The target, a 3'-5' exonuclease from Sporomusaceae (possibly a single domain of it): MEFVAIDFETANRDASSACALGLAIVKGGKITAKHHWLIRPPQDYFRADFTDIHGITAAAVRNCPSFKEIWPEVKPFLEGACLVAHNARFDRSVLQASLEHYGLALPAKSFFVCTLELSRHTWKLPKNNLAAVANYLDLPLQHHQAESDALACAGILLRAADYWQCTSIEGLIDKTGLRRIL

The starting minibinder, 94 residues long: QLLLSDDDDEEMEELYRVYKNNPPEYLALIKRRLKLYRRMIRSGRLSEEQRRRAARLFAATFFLFRKLRKYYDDDDEEMEEFEEDAEEFRRAQQ

Predicted structure:
């Protein structure tokens, strides 16, 4: 079981407004590394509803690198990877918009899978938001911190793989009908 | 035309302040707005400039909806339709 769990936080309704990125690297069915970046978005406009969620302010990221500046460090983790996120179309849209904004190429041969969709197919919970699923599975979560959220996503996928008795992403997709999001 | 104004972001922040303690109602309002933009874009009655603006407002509003769904989750049969709309409207602007 090999994948990269990913979580973005954003400043506003512009998909390119990433202000934090967290990764959890999974190899051999175990989390082997974790990474976190604070990011200066293209604009210093932060919406109150977004800051209420993640606690990041314009001041906190004013002197942080931009997405373009961190990309050489980030890109190798994403090339050819199965990217795992909770409501993955959100994180796919942030990645896509950020790359487009800075004129950067998409990682080759990567795709997303969604732990929100996976949890709906697996445990039949009344709510499948990140906190609800992590709490049900007794996974640690420092809510709305990108590294912690990425770690929780990794845990959700690994617990679902155990539930379905799968040892690979491909097997999990085949058993659950989980979509590959390109 | 009020729904196509450049101050839409201020209006959405005001709705957040009013409904932040009622996430289901807040999400329902966002969905009504997405449906309104869809109708306007597909009506054939907008100028090209108005259509591009409506498509941008749809994209920003749907981005907000995606983000909030991650945290508040709404069991939403219309999600796939909105995803198809977002992709369609994005392609039309390229």
């Amino acid at each position: 079981m090999e994948f990269v769990a990913i979580d973005f936080e954003t400043a506003n309704r512009d998909a390119s407004s990433a202000c934090a990125l967290g990764l959890a690297i999974v190899k051999g069915g175990k989390i082997t590394a974790k990474h976190h970046w604070l990011i200066r978005p293209p604009q210093d406009y932060f919406r109150a509803d977004f800051t209420d969620i993640h606690g990041i302010t314009a001041a906190a990221v004013r002197n942080c690198p931009s997405f373009k500046e961190i990309w050489p460090e980030v890109k190798p983790f994403l090339e050819g990877a199965c990217l795992v996120a909770h409501n993955a179309r959100f994180d796919r849209s942030v990645l896509q918009a950020s790359l487009e904004h800075y004129g950067l190429a998409l990682p080759a041969k990567s795709f997303f899978v969604c732990t929100l969709e996976l949890s709906r197919h697996t445990w039949k919970l009344p709510k499948n938001n990140l906190a609800a699923v992590a709490n049900y599975l007794d996974l640690p979560l420092q809510h709305h911190q990108a590294e912690s959220d990425a770690l929780a996503c990794a845990g959700i996928l690994l617990r679902a793989a155990d539930y379905w008795q799968c040892t690979s992403i491909e097997g999990l997709i085949d058993k659950t009908g989980l979509r590959r999001i390109l | 035309q009020l729904l196509l104004s450049d101050d839409d972001d201020e209006e959405m922040e005001e709705l957040y302040r009013v409904y932040k303690n009622n996430p289901p109602e807040y999400l329902a309002l966002i969905k009504r707005r997405l449906k309104l933009y869809r109708r306007m874009i597909r009506s054939g009655r907008l100028s090209e400039e108005q259509r591009r603006r409506a498509a941008r407002l749809f994209a920003a509003t749907f981005f907000l909806f995606r983000k909030l769904r991650k945290y508040y989750d709404d069991d939403d049969e219309e999600m796939e339709e909105f995803e198809e709309d977002a992709e369609e409207f994005r392609r039309a602007q390229q």

The site on the target had a basic edge at R13 and R47, a hydrophobic patch around F50, I53 and F90, and acidic groups at D49 and D52 and at D7, E9 and D149. The binder met it mainly through helices 1 and 3. All structures and outcomes described here were predicted by a model, and none was measured in an experiment.

## Step 1: E13D and T61H

Binder E13 hydrogen-bonded to target Y45 and lay against R47, while binder T61 hydrogen-bonded to target R13. The calculation strongly disfavored E13D with T61H, so the starting design remained the current lead. Binder D13 formed a salt bridge with target R47 but sat near the like-charged D49, and H61 found no steady partner. Binder D8 and L64 also lost touch with target R13, so a looser hold on that arginine may have contributed.

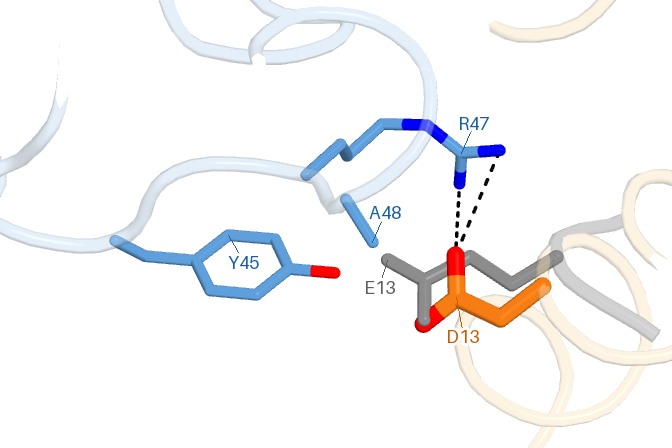
E13D beside target Y45, R47 and A48, with the old side chain in gray, the new one in orange and target residues in blue. The close-ups each come from a single predicted structure, whose polar contacts are dashed; some don't hold up in repeat predictions, and the text doesn't count them.

## Step 2: K67P, R69M, E80I and E83D

In helix 3, binder K67 paired with target E9 and touched F50 and F90, and binder R69 hydrogen-bonded to target N87. In helix 4, E80 paired with target R179 and E83 touched target R89. Together, the four mutations were predicted to destabilize the complex greatly. The binder shifted to another pose without either salt bridge or that hydrogen bond. Proline may have distorted helix 3, although its effect was not isolated.

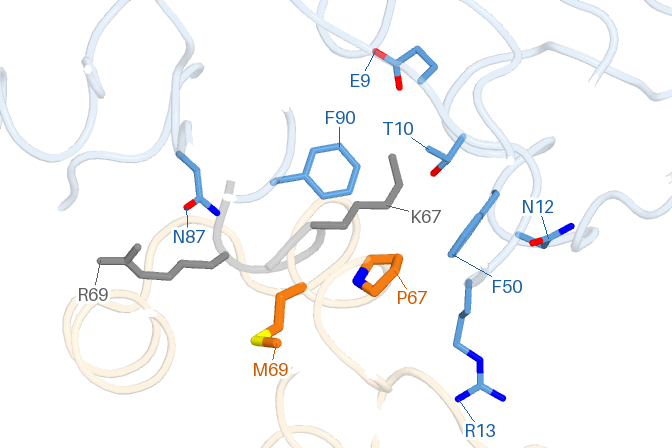
K67P and R69M with target E9, R13, F50, N87 and F90.

## Step 3: E13Y, A60E, R66K and K67I

Binder E13 contacted target Y45 and R47, A60 touched target R13, R66 met target N87 and F90, and K67 met target E9, F50 and F90. This combination was computed to be highly unfavorable. Binder E60 gained a salt bridge to target R13, K66 reached target S93, and I67 kept both phenylalanine contacts, but Y13 touched only target A48. Weaker anchoring of helix 1 was one possible cause.

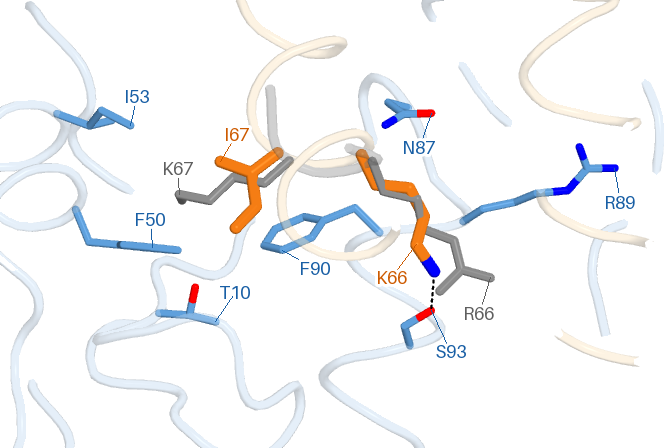
R66K and K67I among target F50, N87, R89, F90 and S93.

## Step 4: K67A

K67A alone shortened the binder lysine that paired with target E9 and rested on target F50 and F90. The calculation favored it, and it became the current lead. Alanine still touched both rings, though the salt bridge was gone. Burying a charge strips it of water, and beside this hydrophobic patch the ion pair probably did not repay that cost.

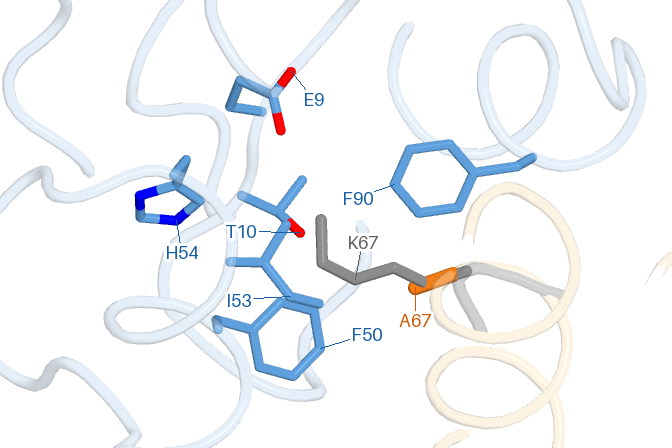
K67A with target E9, F50, I53 and F90.

## Step 5: D9E and A60R

Binder D9, in helix 1, formed salt bridges with target R13 and R47 and a hydrogen bond with target Y45. Binder A60 touched target R13. D9E with A60R was predicted to stabilize the complex, and both were carried forward. The longer acid kept all three partners, R60 made a backbone hydrogen bond with target R13 despite their like charges, and binder Y26 gained a bond to target R47. The added bonds may have helped, but neither mutation could be credited alone.

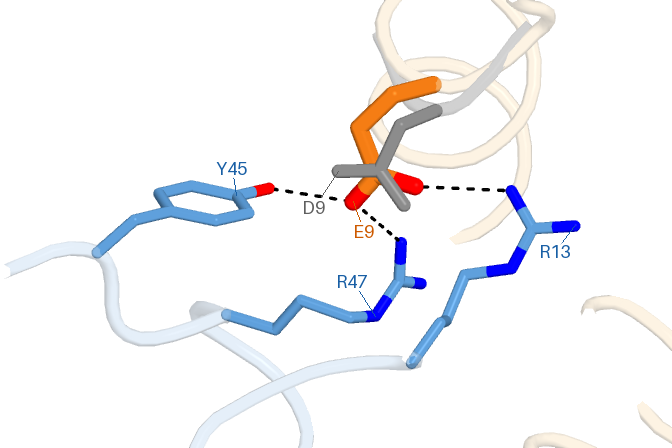
D9E beside target R13, Y45 and R47.

## Step 6: Y26F

From helix 2, binder Y26 hydrogen-bonded to target R47 and D49. Removing its hydroxyl through Y26F was disfavored by the calculation. Phenylalanine only grazed target D49, which suggested that the polar tip was what made tyrosine useful against these charged residues.

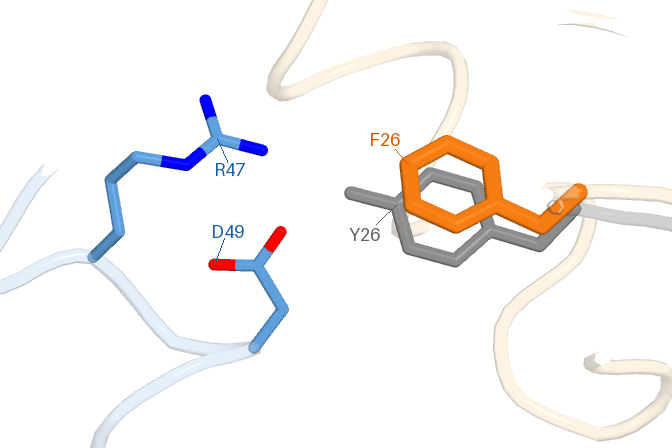
Y26F near target R47 and D49.

## Step 7: Y16Q, R60I, L64Y and A67D

Binder Y16 lay on target A48 and D49 and hydrogen-bonded to D52. In helix 3, R60 met target R13, L64 touched target R13, R47 and F50, and A67 touched target F50 and F90. The set was computed to be strongly unfavorable. The binder could not be placed reliably, leaving its new contacts unknown. An aspartate facing the hydrophobic patch and crowding from the tyrosine were both plausible liabilities.

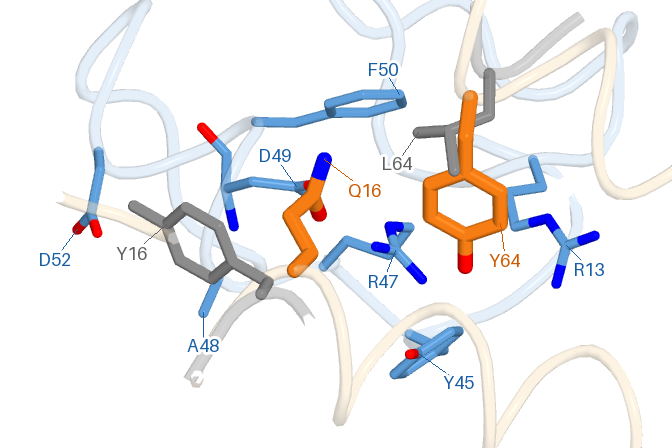
Y16Q and L64Y laid onto the earlier design's pose, with target R13, R47, D49, F50 and D52.

## Step 8: F63Y and E83K

Binder F63 nestled among target T10, R13, D14, A15, F90 and V94, and binder E83 leaned on target R89. The pair of mutations was predicted to destabilize the complex. Y63 hydrogen-bonded to target T10 but lost V94, K83 put a positive charge beside target R89, and binder E80 lost its salt bridge to target R179. Either a hydroxyl in a snug pocket or charge repulsion could have been responsible.

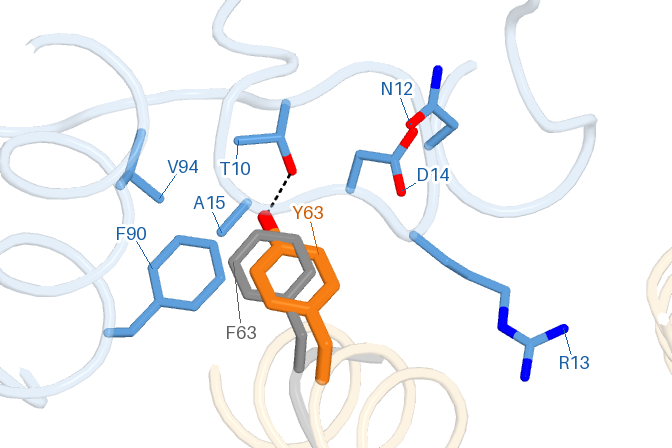
F63Y among target T10, R13, A15, F90 and V94.

## Step 9: D8E

Binder D8, in a loop, formed a salt bridge with target R13. The calculation was essentially indifferent to D8E, and the current lead kept aspartate. Glutamate made the same bridge, so charge seemed to matter more here than length.

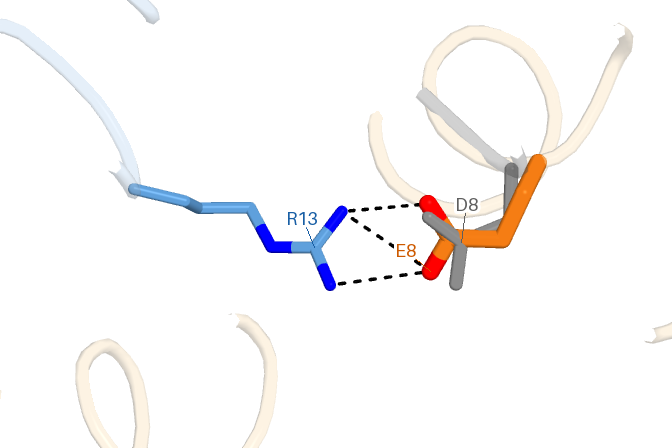
D8E beside target R13.

## Step 10: K70Y

In helix 3, binder K70 paired with target D7 and D91, bonded to the backbone of target F8 and touched target F90. K70Y left predicted stability about the same and was not kept. Tyrosine hydrogen-bonded to target D7 and D149, perhaps making up for the lost salt bridges.

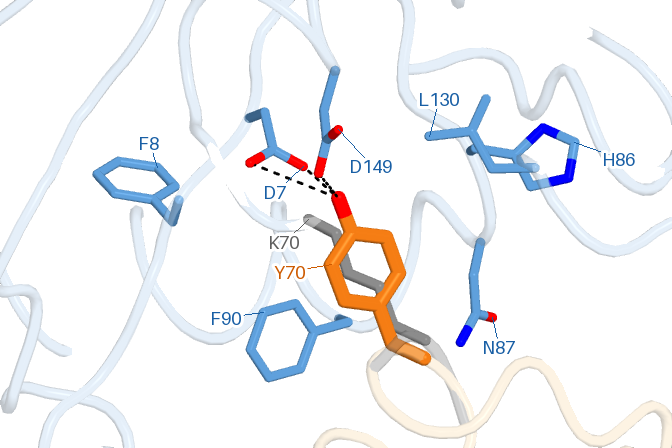
K70Y with target D7, F8, F90 and D149.

## Step 11: Y19H, K35R, A67F and M79Y

Binder Y19 and K35 had no lasting contact with the target, A67 touched target F50 and F90, and M79, in helix 4, just brushed target N87. The four mutations were computed to be favorable, and all entered the current lead. F67 spread across target F50, I53, H54 and F90, and Y79 hydrogen-bonded to target N87. Binder H19 and R35 still lacked steady target partners. Fuller hydrophobic packing and the new bond were the likeliest reasons, though their shares could not be separated.

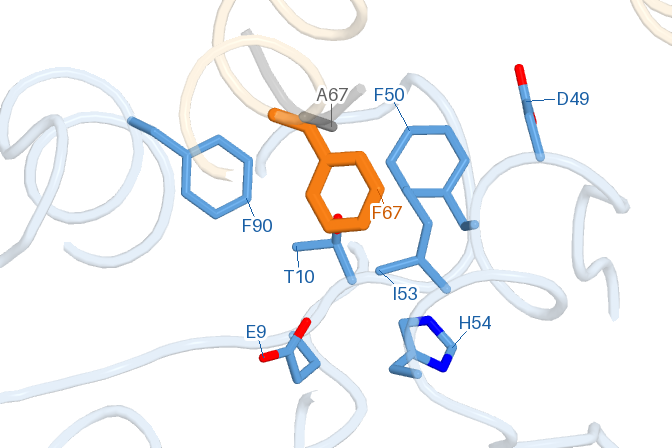
A67F among target F50, I53, H54 and F90.

## Step 12: L27M and Y71N

Binder L27, in helix 2, made no steady target contact. Binder Y71, in helix 3, hydrogen-bonded to target E9 and D149 and rested against target I53 and H144. L27M with Y71N was neither favored nor disfavored by the calculation, and the current lead stood. M27 remained unengaged, while N71 touched and hydrogen-bonded to target H144, possibly offsetting what was lost.

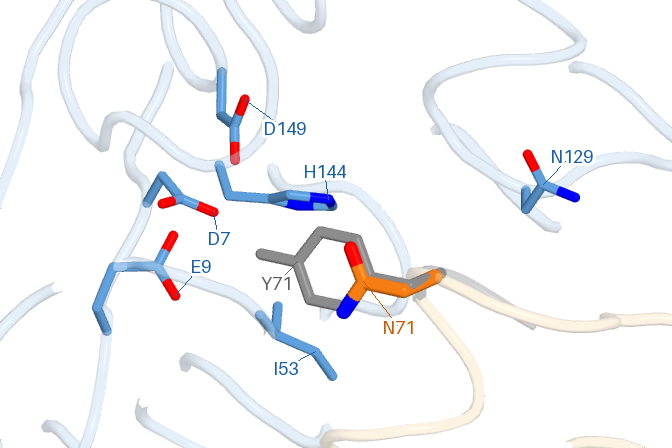
Y71N with target E9, I53, H144 and D149.

## Step 13: Y71F and D73N

Binder Y71 bonded to target E9 and D149, and the binder's loop residue D73 bonded to the backbone of target N128. The two mutations were computed to be roughly neutral and were not adopted. F71 stayed against target I53 and H144, and N73 touched target K127. The lost hydrogen bonds apparently offered little net gain over bonding to water.

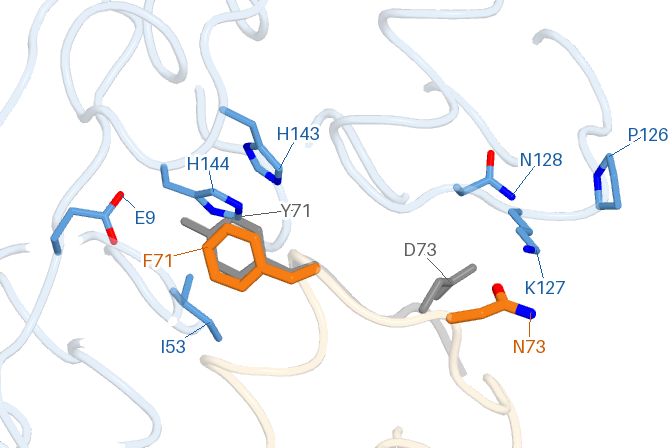
Y71F and D73N with target E9, I53, K127, N128 and H144.

## Step 14: Y16R and F67A

Binder Y16 lay across target A48, D49 and D52, hydrogen-bonding to the last, and binder F67 covered target F50, I53, H54 and F90. The calculation disfavored Y16R with F67A. R16 kept contact with target D49 but approached the positive R47, while A67 no longer reached target I53 or H54. Repulsion and reduced packing may both have contributed.

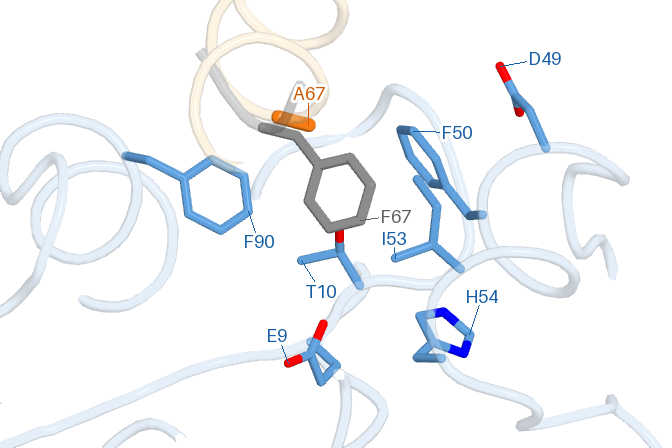
F67A among target F50, I53, H54 and F90.

## Step 15: Y16D

Y16D alone replaced the helix 1 tyrosine lying on target A48, D49 and D52. It was predicted to destabilize the complex. Aspartate gave up the ring's contacts and placed a negative charge near target D49, and binder D8 and M12 lost their contacts with target R13. With charges of both signs nearby, this surface probably suited a neutral ring better than either an acid or a base.

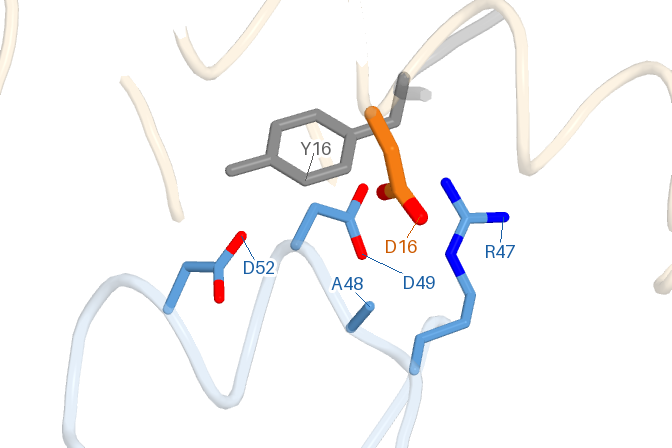
Y16D beside target R47, A48, D49 and D52.

## Step 16: Y71N

Here Y71N came by itself, replacing the binder tyrosine that contacted target E9, I53, H144 and D149. Predicted stability hardly moved, and the current lead kept tyrosine. Asparagine bonded this time to target H143, consistent with a tolerant position that had several possible partners.

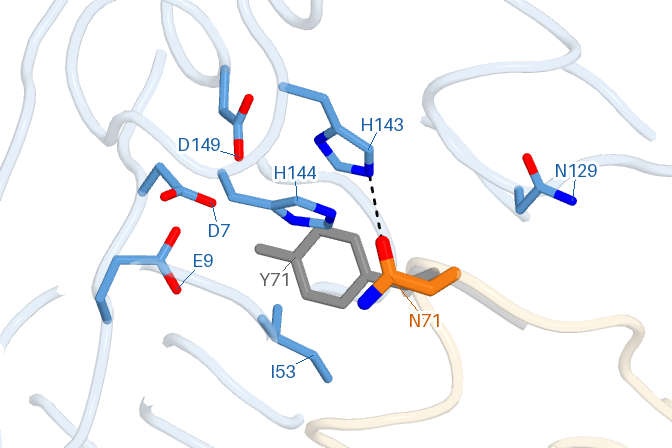
Y71N with target E9, I53, H143, H144 and D149.

## The best design and what the target wants

The best design came from step 11 and was strongly favored over the start by the calculation. It carried D9E, Y19H, K35R, A60R, K67F (by way of alanine) and M79Y.

Its sequence: QLLLSDDDEEEMEELYRVHKNNPPEYLALIKRRLRLYRRMIRSGRLSEEQRRRAARLFARTFFLFRFLRKYYDDDDEEYEEFEEDAEEFRRAQQ

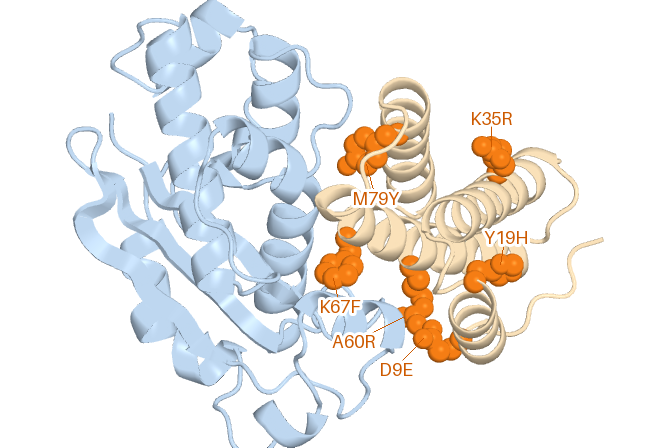
The whole final complex, with the target in pale blue, the binder in pale orange and side chains that differ from the start as orange spheres.

The predictions favored a hydrophobic center on binder helix 3, with F63, L64 and F67 covering the patch around target F50 and F90. At position 67, alanine was preferred to lysine despite a lost salt bridge, while the support for phenylalanine came only from combined mutations.

Around that center, they favored acids at binder positions 8 and 9 facing target R13, with position 9 also reaching target R47, and tyrosines at 16 and 26 beside target D49. The best design also had hydrogen bonds from binder E13, T61 and Y79 to target Y45, R13 and N87, respectively, and binder E80 and E83 facing target arginines, though none of these was tested alone. Binder position 70 tolerated tyrosine, and 71 tolerated asparagine or phenylalanine.

The clearest things to avoid in the binder, by these predictions, were lysine at 67, aspartate at 16 and loss of the hydroxyl at 26. Proline or aspartate at 67, arginine at 16, tyrosine at 63 and lysine at 83 also deserved caution, although each was disfavored only in company with other mutations.